The target is a trafficking protein particle complex subunit from Eumetazoa.

Target sequence: MALSVAVVGKDNEPLYVHTSSPDTDLKFHYIIHTCLDVIEEKTSSLTKSTQDPRELYLGLLYPTEDYKVYGYVTNTKIKFVIVVDSGNATLRDNDIRMMFRKVHSAYVAMVSNPFYNHGDPIKSTMFQKAVDTLMVTDGP

Starting minibinder sequence: SLYEVFRKVEYYFKQGDPRGFFDNFSEAWELYALDDMQGKIYSDYPKNFLDKYMPDAEKAKKELKEAENN

Predicted structure:
Amino acid sequence: MALSVAVVGKDNEPLYVHTSSPDTDLKFHYIIHTCLDVIEEKTSSLTKSTQDPRELYLGLLYPTEDYKVYGYVTNTKIKFVIVVDSGNATLRDNDIRMMFRKVHSAYVAMVSNPFYNHGDPIKSTMFQKAVDTLMVTDGP
Amino acid sequence: SLYEVFRKVEYYFKQGDPRGFFDNFSEAWELYALDDMQGKIYSDYPKNFLDKYMPDAEKAKKELKEAENN
């Protein structure tokens, strides 16, 4: 399950950031901002001269002592970032792919709303509920 | 469920509450879009529901925007 989920616009503006604990909010904003350079490097690779339309998942962007940071970029250059606990042995690469697919589907549904203006922060109740299904629960 | 949100859309419309109506219409639209992407829509009823209330949602948005600008 994720510690943080973020959506970043094509001009690297933050559209959405959710964390499992409010006490870590500033730390994850910093981690997300730091990963944007890694995302840019991976998406500008010459091995994808015409963009691989089937491979939006960037994989592990970088690990830290406590966290693993994963990336995903849509064809419209919207970036998704998922942060997980480094010690979580139960989350496999395919699990992260499925989490990104859920975020991407919810995002597409959200932007289909004729009242959403592109570039605005995401305030959708449907989108928030979808992200909540991916988050680590703090319950005993 | 999509049906539960549709009921809320009608409820707030009848109450004359543009905030409740607009927020639930927006959620209904987005849930419909998600269900449609997943192949879970089997009739025209949900699309017809949204089309029916779309003009009222546009009016509600304008009213709410004017209230914010005071």
């Amino acid at each position: 399950m994720a510690l943080s989920v973020a959506v970043v616009g094509k001009d690297n503006e933050p559209l959405y950031v959710h964390t499992s604990s409010p006490d870590t909010d500033l730390k994850f904003h910093y981690i997300i901002h730091t990963c944007l350079d890694v995302i840019e490097e991976k998406t500008s690779s010459l091995t994808k001269s015409t963009q691989d339309p089937r491979e939006l998942y960037l994989g592990l962007l970088y690990p830290t002592e406590d966290y693993k940071v994963y990336g995903y970029v849509t064809n419209t250059k919207i970036k998704f970032v998922i942060v997980v606990d480094s010690g979580n042995a139960t989350l496999r690469d395919n699990d992260i792919r499925m989490m990104f697919r859920k975020v991407h589907s919810a995002y597409v549904a959200m932007v289909s709303n004729p009242f959403y203006n592109h570039g605005d922060p995401i305030k959708s109740t449907m989108f928030q509920k979808a992200v909540d299904t991916l988050m680590v629960t703090d319950g005993p | 469920s999509l049906y539960e949100v549709f009921r809320k859309v009608e409820y707030y419309f009848k109450q004359g509450d543009p905030r409740g109506f607009f927020d639930n219409f927006s959620e209904a639209w987005e849930l419909y879009a998600l269900d449609d992407m997943q192949g879970k829509i089997y009739s025209d009823y949900p699309k017809n529901f949204l089309d029916k209330y779309m003009p009222d949602a546009e009016k509600a948005k304008k009213e709410l925007k004017e209230a914010e600008n005071n």

All structures and binding changes here are computed predictions, not lab measurements.

## Variant 1: A33V + D56K

Does A33V + D56K improve predicted affinity? The binder's A33, in helix 2, rests against the target's A109, while D56, in helix 3, makes no steady contact.

Result: Yes, predicted affinity improves, and this variant becomes the parent, the design that further swaps build on.

V33 touches both A109 and S112 on the target, K56 stays out of contact, and the binder's M37 loses A109. Valine may fill the space beside these small residues better, though the swaps are not tested separately.

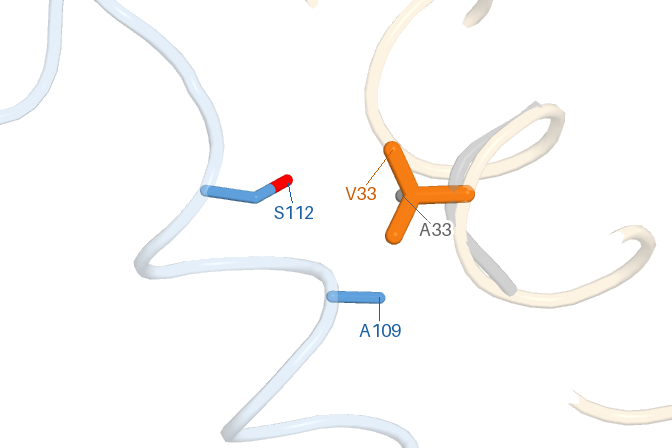
A33V beside the target's A109 and S112, with the old side chain gray, the new one orange and target residues blue. Throughout, dashed lines are the polar contacts of just the one model drawn; the text counts only contacts that most of the models share.

## Variant 2: K61H

Does K61H favour binding or disfavour it? K61, in the binder's helix 3, lies against F115 in a target loop.

Result: It favours predicted binding, and H61 joins the parent.

The partner is still F115. A ring probably sits better against phenylalanine than a flexible, charged lysine does.

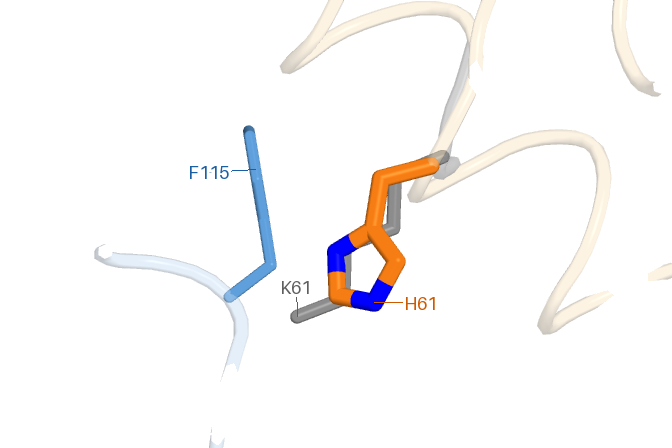
K61H next to the target's F115.

## Variant 3: F25Y + E30Q

Is F25Y + E30Q a better binder than the parent? In helix 2, F25 touches the target's F115. E30 lies against its A109, M110, N113 and M126, hydrogen-bonding to N113 and S124.

Result: No, it is predicted to be a far poorer binder.

Y25 keeps F115, but Q30 loses the N113 hydrogen bond. The binder's E27 also loses the target's T125 and its salt bridge to K129. These polar losses may explain the drop.

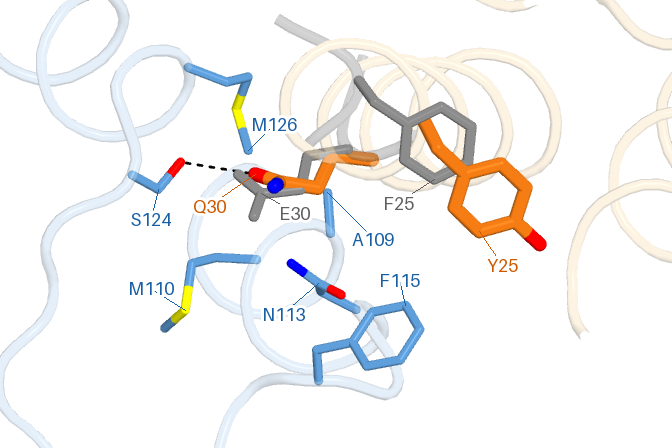
F25Y + E30Q with the target's F115, N113, S124 and M126.

## Variant 4: W29Y + L31W

If we introduce W29Y + L31W in helix 2, does binding go down? W29 touches the target's N113 and P114 and hydrogen-bonds to its S112 backbone. L31 touches the target's M126.

Result: No, predicted binding goes up, and both swaps enter the parent.

Y29 keeps N113 and P114 but gives up the hydrogen bond, while W31 spans the target's M126 and K129. The broad tryptophan ring plausibly covers more of those long side chains, though either swap could supply the gain.

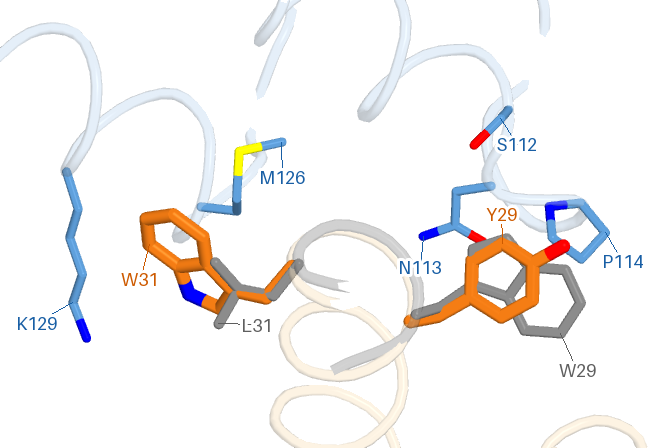
W29Y + L31W against the target's S112, N113, P114, M126 and K129.

## Variant 5: E30L + L34F

Is E30L + L34F an upgrade or a downgrade? E30 hydrogen-bonds to the target's N113 and S124. One turn along, L34 meets S105 and A109 on a target helix.

Result: A large predicted downgrade.

No reliable bound arrangement emerges. Leucine cannot make glutamate's hydrogen bonds, and phenylalanine may crowd the target helix, so either could be responsible.

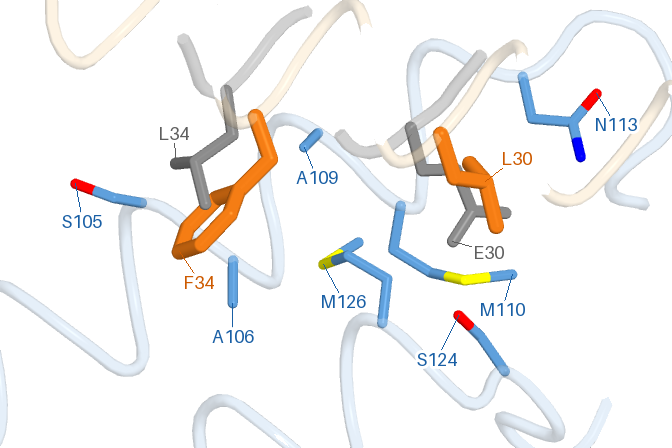
E30L + L34F near the target's S105, A109, N113 and S124.

## Variant 6: L34E

Does L34E improve affinity? The parent's L34 presents a nonpolar side chain to the target's S105 and A109.

Result: No, predicted affinity drops sharply.

E34 only grazes the target's S105, A109 and M126, and the binder's W31 loses K129. A charged group likely pays to shed water here and finds little in return.

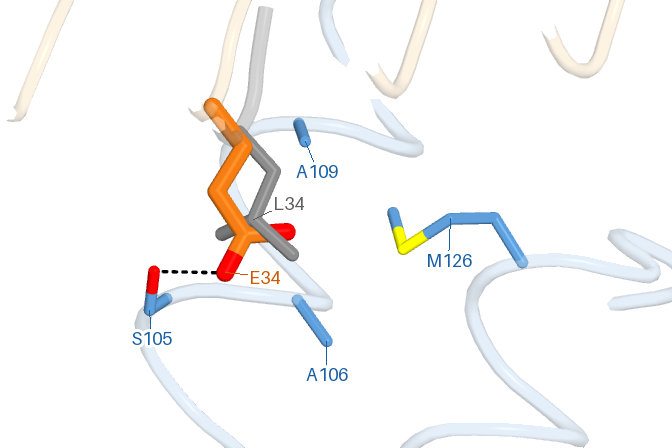
L34E facing the target's S105, A106, A109 and M126.

## Variant 7: F25W + E58N

Does F25W + E58N favour binding or disfavour it? F25 in helix 2 and E58 in helix 3 both touch the target's F115.

Result: Neither, it seems, in the prediction. The parent stays.

Both new residues keep F115. The binder's S26 gains a hydrogen bond to the target's N113, and contact with its S112 passes from V33 to Y29. There appears to be some latitude around F115.

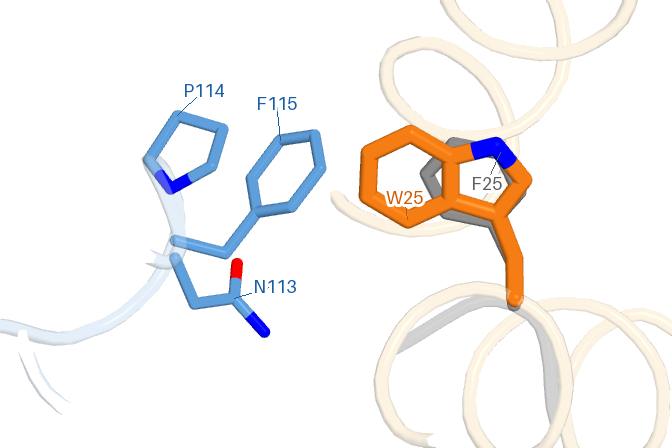
F25W beside the target's N113, P114 and F115.

## Variant 8: A57Y + E58A

Does A57Y + E58A bind better than the parent? These helix 3 neighbours both contact the target's F115.

Result: No, they are predicted to be on par, so neither swap is kept.

Y57 touches F115 and hydrogen-bonds to the target's N113, while A58 hardly reaches F115. The binder's F25 loses F115, and M54 loses both P114 and F115. The gains and losses may cancel.

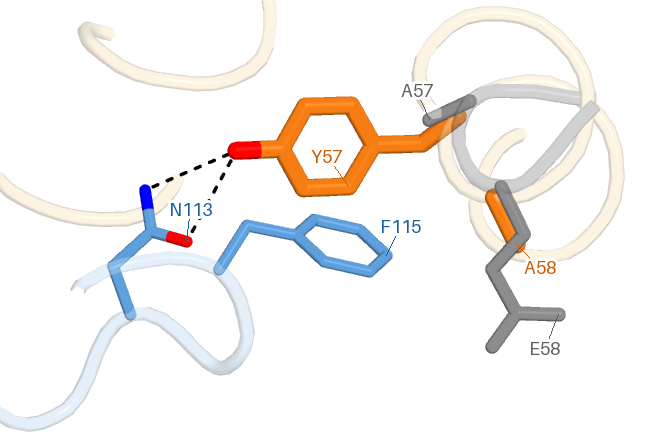
A57Y + E58A with the target's N113 and F115.

## Variant 9: V33L + M54W

With V33L + M54W, does binding go down? V33 touches the target's A109 and S112, and M54, in helix 3, touches its P114 and F115.

Result: Yes, predicted binding drops.

Both larger residues keep their partners. The binder's S26 gains a hydrogen bond to the target's N113, but L34 loses A109. Extra bulk may disturb the fit, though the contacts do not settle which swap matters.

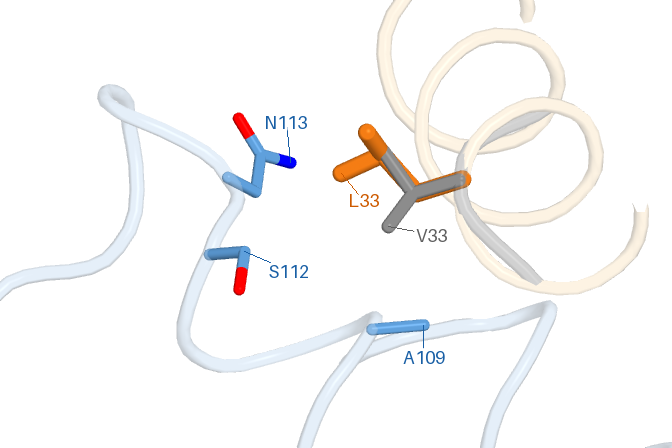
V33L beside the target's A109, S112 and N113.

## Variant 10: V33T

Is V33T an upgrade or a downgrade? V33 sits against the target's A109 and S112.

Result: Neither; a predicted sideways move, and valine stays.

T33 keeps A109 but loses S112, so that contact looks dispensable. Threonine has nearly valine's shape, suggesting that size counts for more here than being strictly nonpolar.

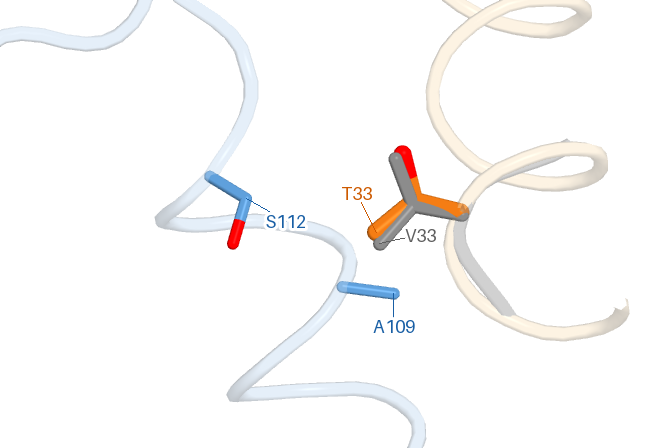
V33T with the target's A109 and S112.

## Variant 11: Y29K + L34Q

Does Y29K + L34Q improve affinity? Y29 lies on the target's loop residues N113 and P114, and L34 on its S105 and A109.

Result: No, predicted affinity falls steeply.

The binder has no dependable placement. Losing both a ring against proline and a nonpolar contact with the helix may leave too little to seat it.

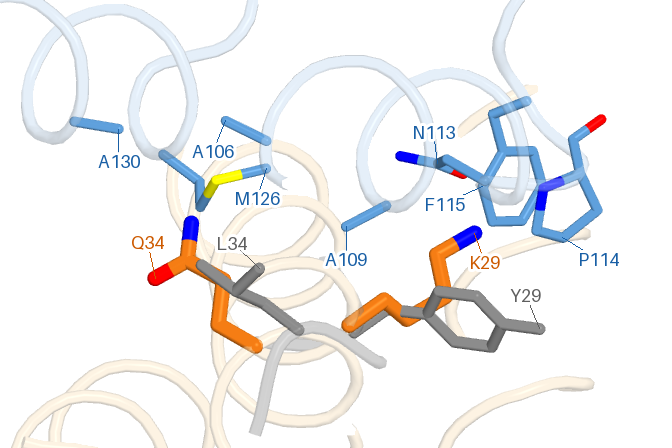
Y29K + L34Q laid onto the parent's pose, near the target's A109, N113 and P114.

## Variant 12: F22L + L34Q

Does F22L + L34Q favour binding or disfavour it? F22, in helix 2, touches the target's F115, and L34 touches its S105 and A109.

Result: It strongly disfavours predicted binding.

L22 keeps F115, but Q34 merely brushes the target's S105, A106, A109 and M126. New contacts from the binder's S26 to N113 and E30 to A109 do not compensate. The resemblance to L34E suggests that polarity at 34 is costly, although F22L may contribute.

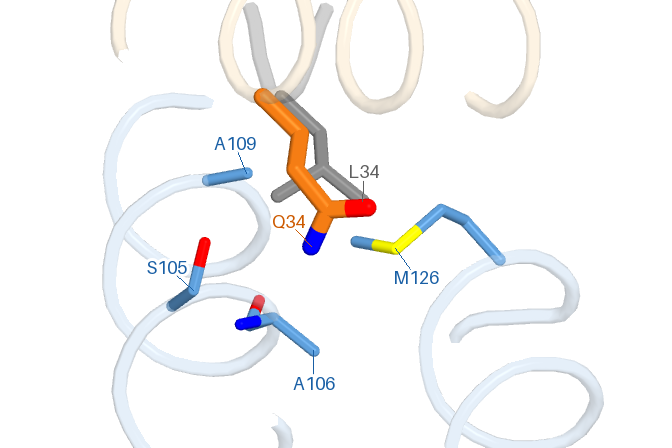
L34Q facing the target's S105, A106, A109 and M126.

## Variant 13: H61F

Is H61F a better binder than the parent? H61 rests its ring on the target's F115.

Result: No, the two are predicted to be level, and histidine remains.

F61 keeps the same partner. This fits the idea that a ring is useful here, with no apparent need for histidine's nitrogens.

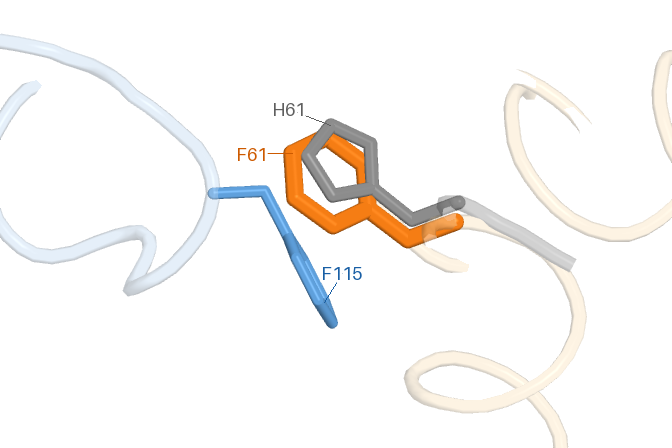
H61F against the target's F115.

## Variant 14: E30Q

If we introduce E30Q alone, does binding go down? E30 touches the target's M110 and M126 and hydrogen-bonds to its N113 and S124.

Result: Yes, predicted binding drops a long way.

Q30 keeps these neighbours and adds A109, but again loses the N113 hydrogen bond. The binder's E27 trades its K129 salt bridge for a hydrogen bond to the target's M126 backbone, and L34 gains M126. Since glutamine is about glutamate's size, the carboxylate, with both oxygens accepting hydrogen bonds, is probably what matters.

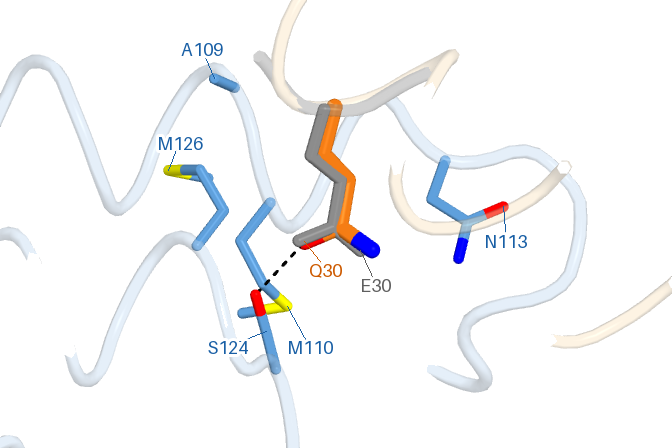
E30Q among the target's M110, N113, S124 and M126.

## Variant 15: E30A + E58L

Is E30A + E58L an upgrade or a downgrade? E30 links the target's N113 and S124, while E58 touches its F115.

Result: A major downgrade in predicted binding.

The complex cannot be modelled with confidence. Position 58 has accepted other swaps in pairs, so losing the carboxylate at 30 is the likelier cause.

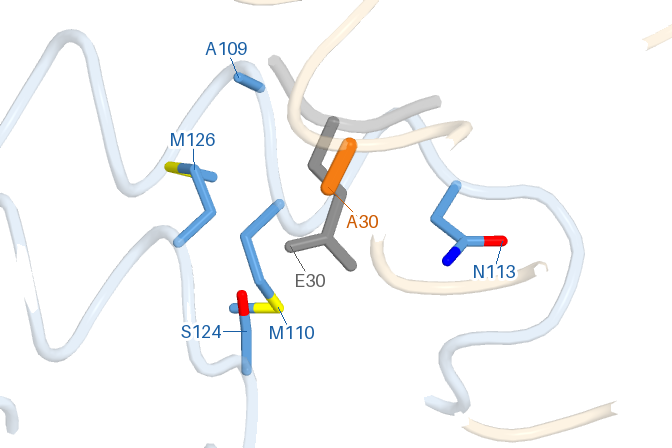
E30A near the target's M110, N113, S124 and M126.

## Variant 16: E27A

Does E27A improve affinity? E27, in helix 2, touches the target's T125 and M126 and forms a salt bridge with its K129.

Result: No, predicted affinity is much lower.

A27 scarcely reaches T125 and M126 and cannot make the salt bridge. The binder's W31 loses K129 and L34 loses A109, although E30 gains A109. The charge pair may also help seat the rest of helix 2.

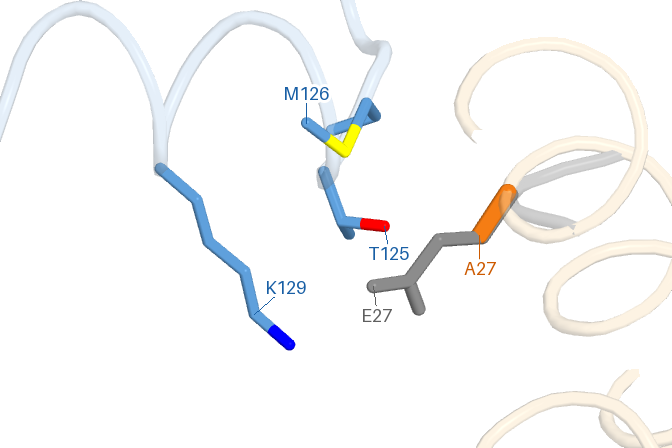
E27A opposite the target's T125, M126 and K129.

## Variant 17: Y29I + A57W

Does Y29I + A57W favour binding or disfavour it? Y29 covers the target's N113 and P114, and A57 touches its F115.

Result: It heavily disfavours predicted binding.

No trustworthy binding mode is found. Isoleucine may be a poor substitute for a flat ring against the loop, or tryptophan may be too large at 57. The pair leaves this open.

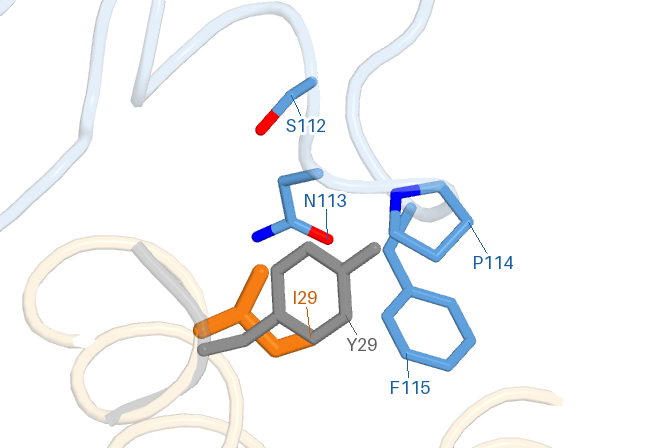
Y29I laid onto the parent's pose, beside the target's S112, N113, P114 and F115.

## Variant 18: F22W + E30L

Does F22W + E30L bind better than the parent? F22 contacts the target's F115, and E30 hydrogen-bonds to its N113 and S124.

Result: No, it is expected to bind far more poorly.

The binder's placement is again uncertain. Every replacement of E30 has come with a large drop, which points to E30L and says little about F22W.

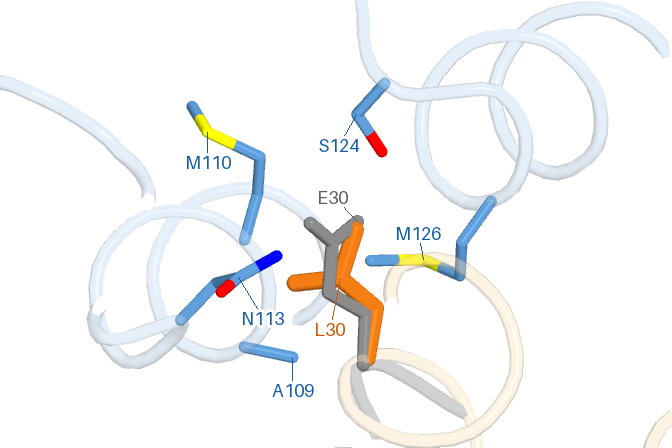
E30L laid onto the parent's pose, near the target's M110, N113, S124 and M126.

## What this target wants

The best design is variant 4, carrying W29Y + L31W + A33V + D56K + K61H. It is predicted to bind far better than the start, with a confidently modelled interface.

Final sequence: SLYEVFRKVEYYFKQGDPRGFFDNFSEAYEWYVLDDMQGKIYSDYPKNFLDKYMPKAEKAHKELKEAENN

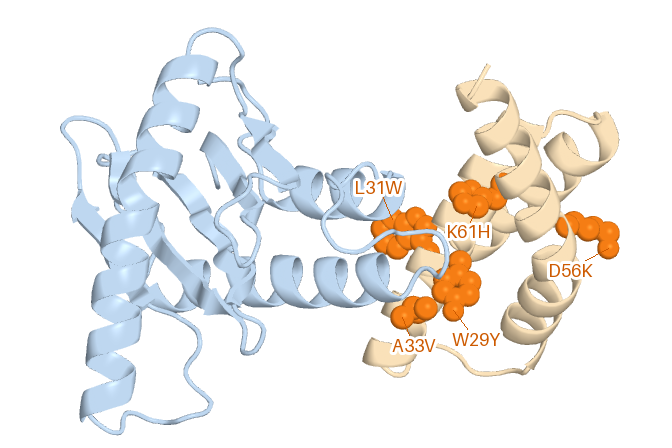
The whole final complex, with the target pale blue, the binder pale orange and side chains that differ from the start as orange spheres.

The predictions favour two glutamates on the binder's helix 2: E30, hydrogen-bonded to the target's N113 and S124, and E27, paired with its K129. Changing either alone is very costly, even when E30 only becomes glutamine.

Along the target's S105, V108 and A109, they favour nonpolar contact from L34 and the untested M37, with a compact valine or threonine at 33. Glutamate at 34 is clearly disfavoured. Glutamine or phenylalanine there, and leucine at 33, also look risky, though only tried in pairs.

Elsewhere, the favoured designs use rings: Y29 over the target's N113 and P114, W31 over its M126 and K129, and histidine or phenylalanine at 61 against its F115. Positions 25, 57 and 58 around F115 seem more forgiving. Above all, the predictions favour keeping the two charges and L34, since extra contacts elsewhere never make up for losing them.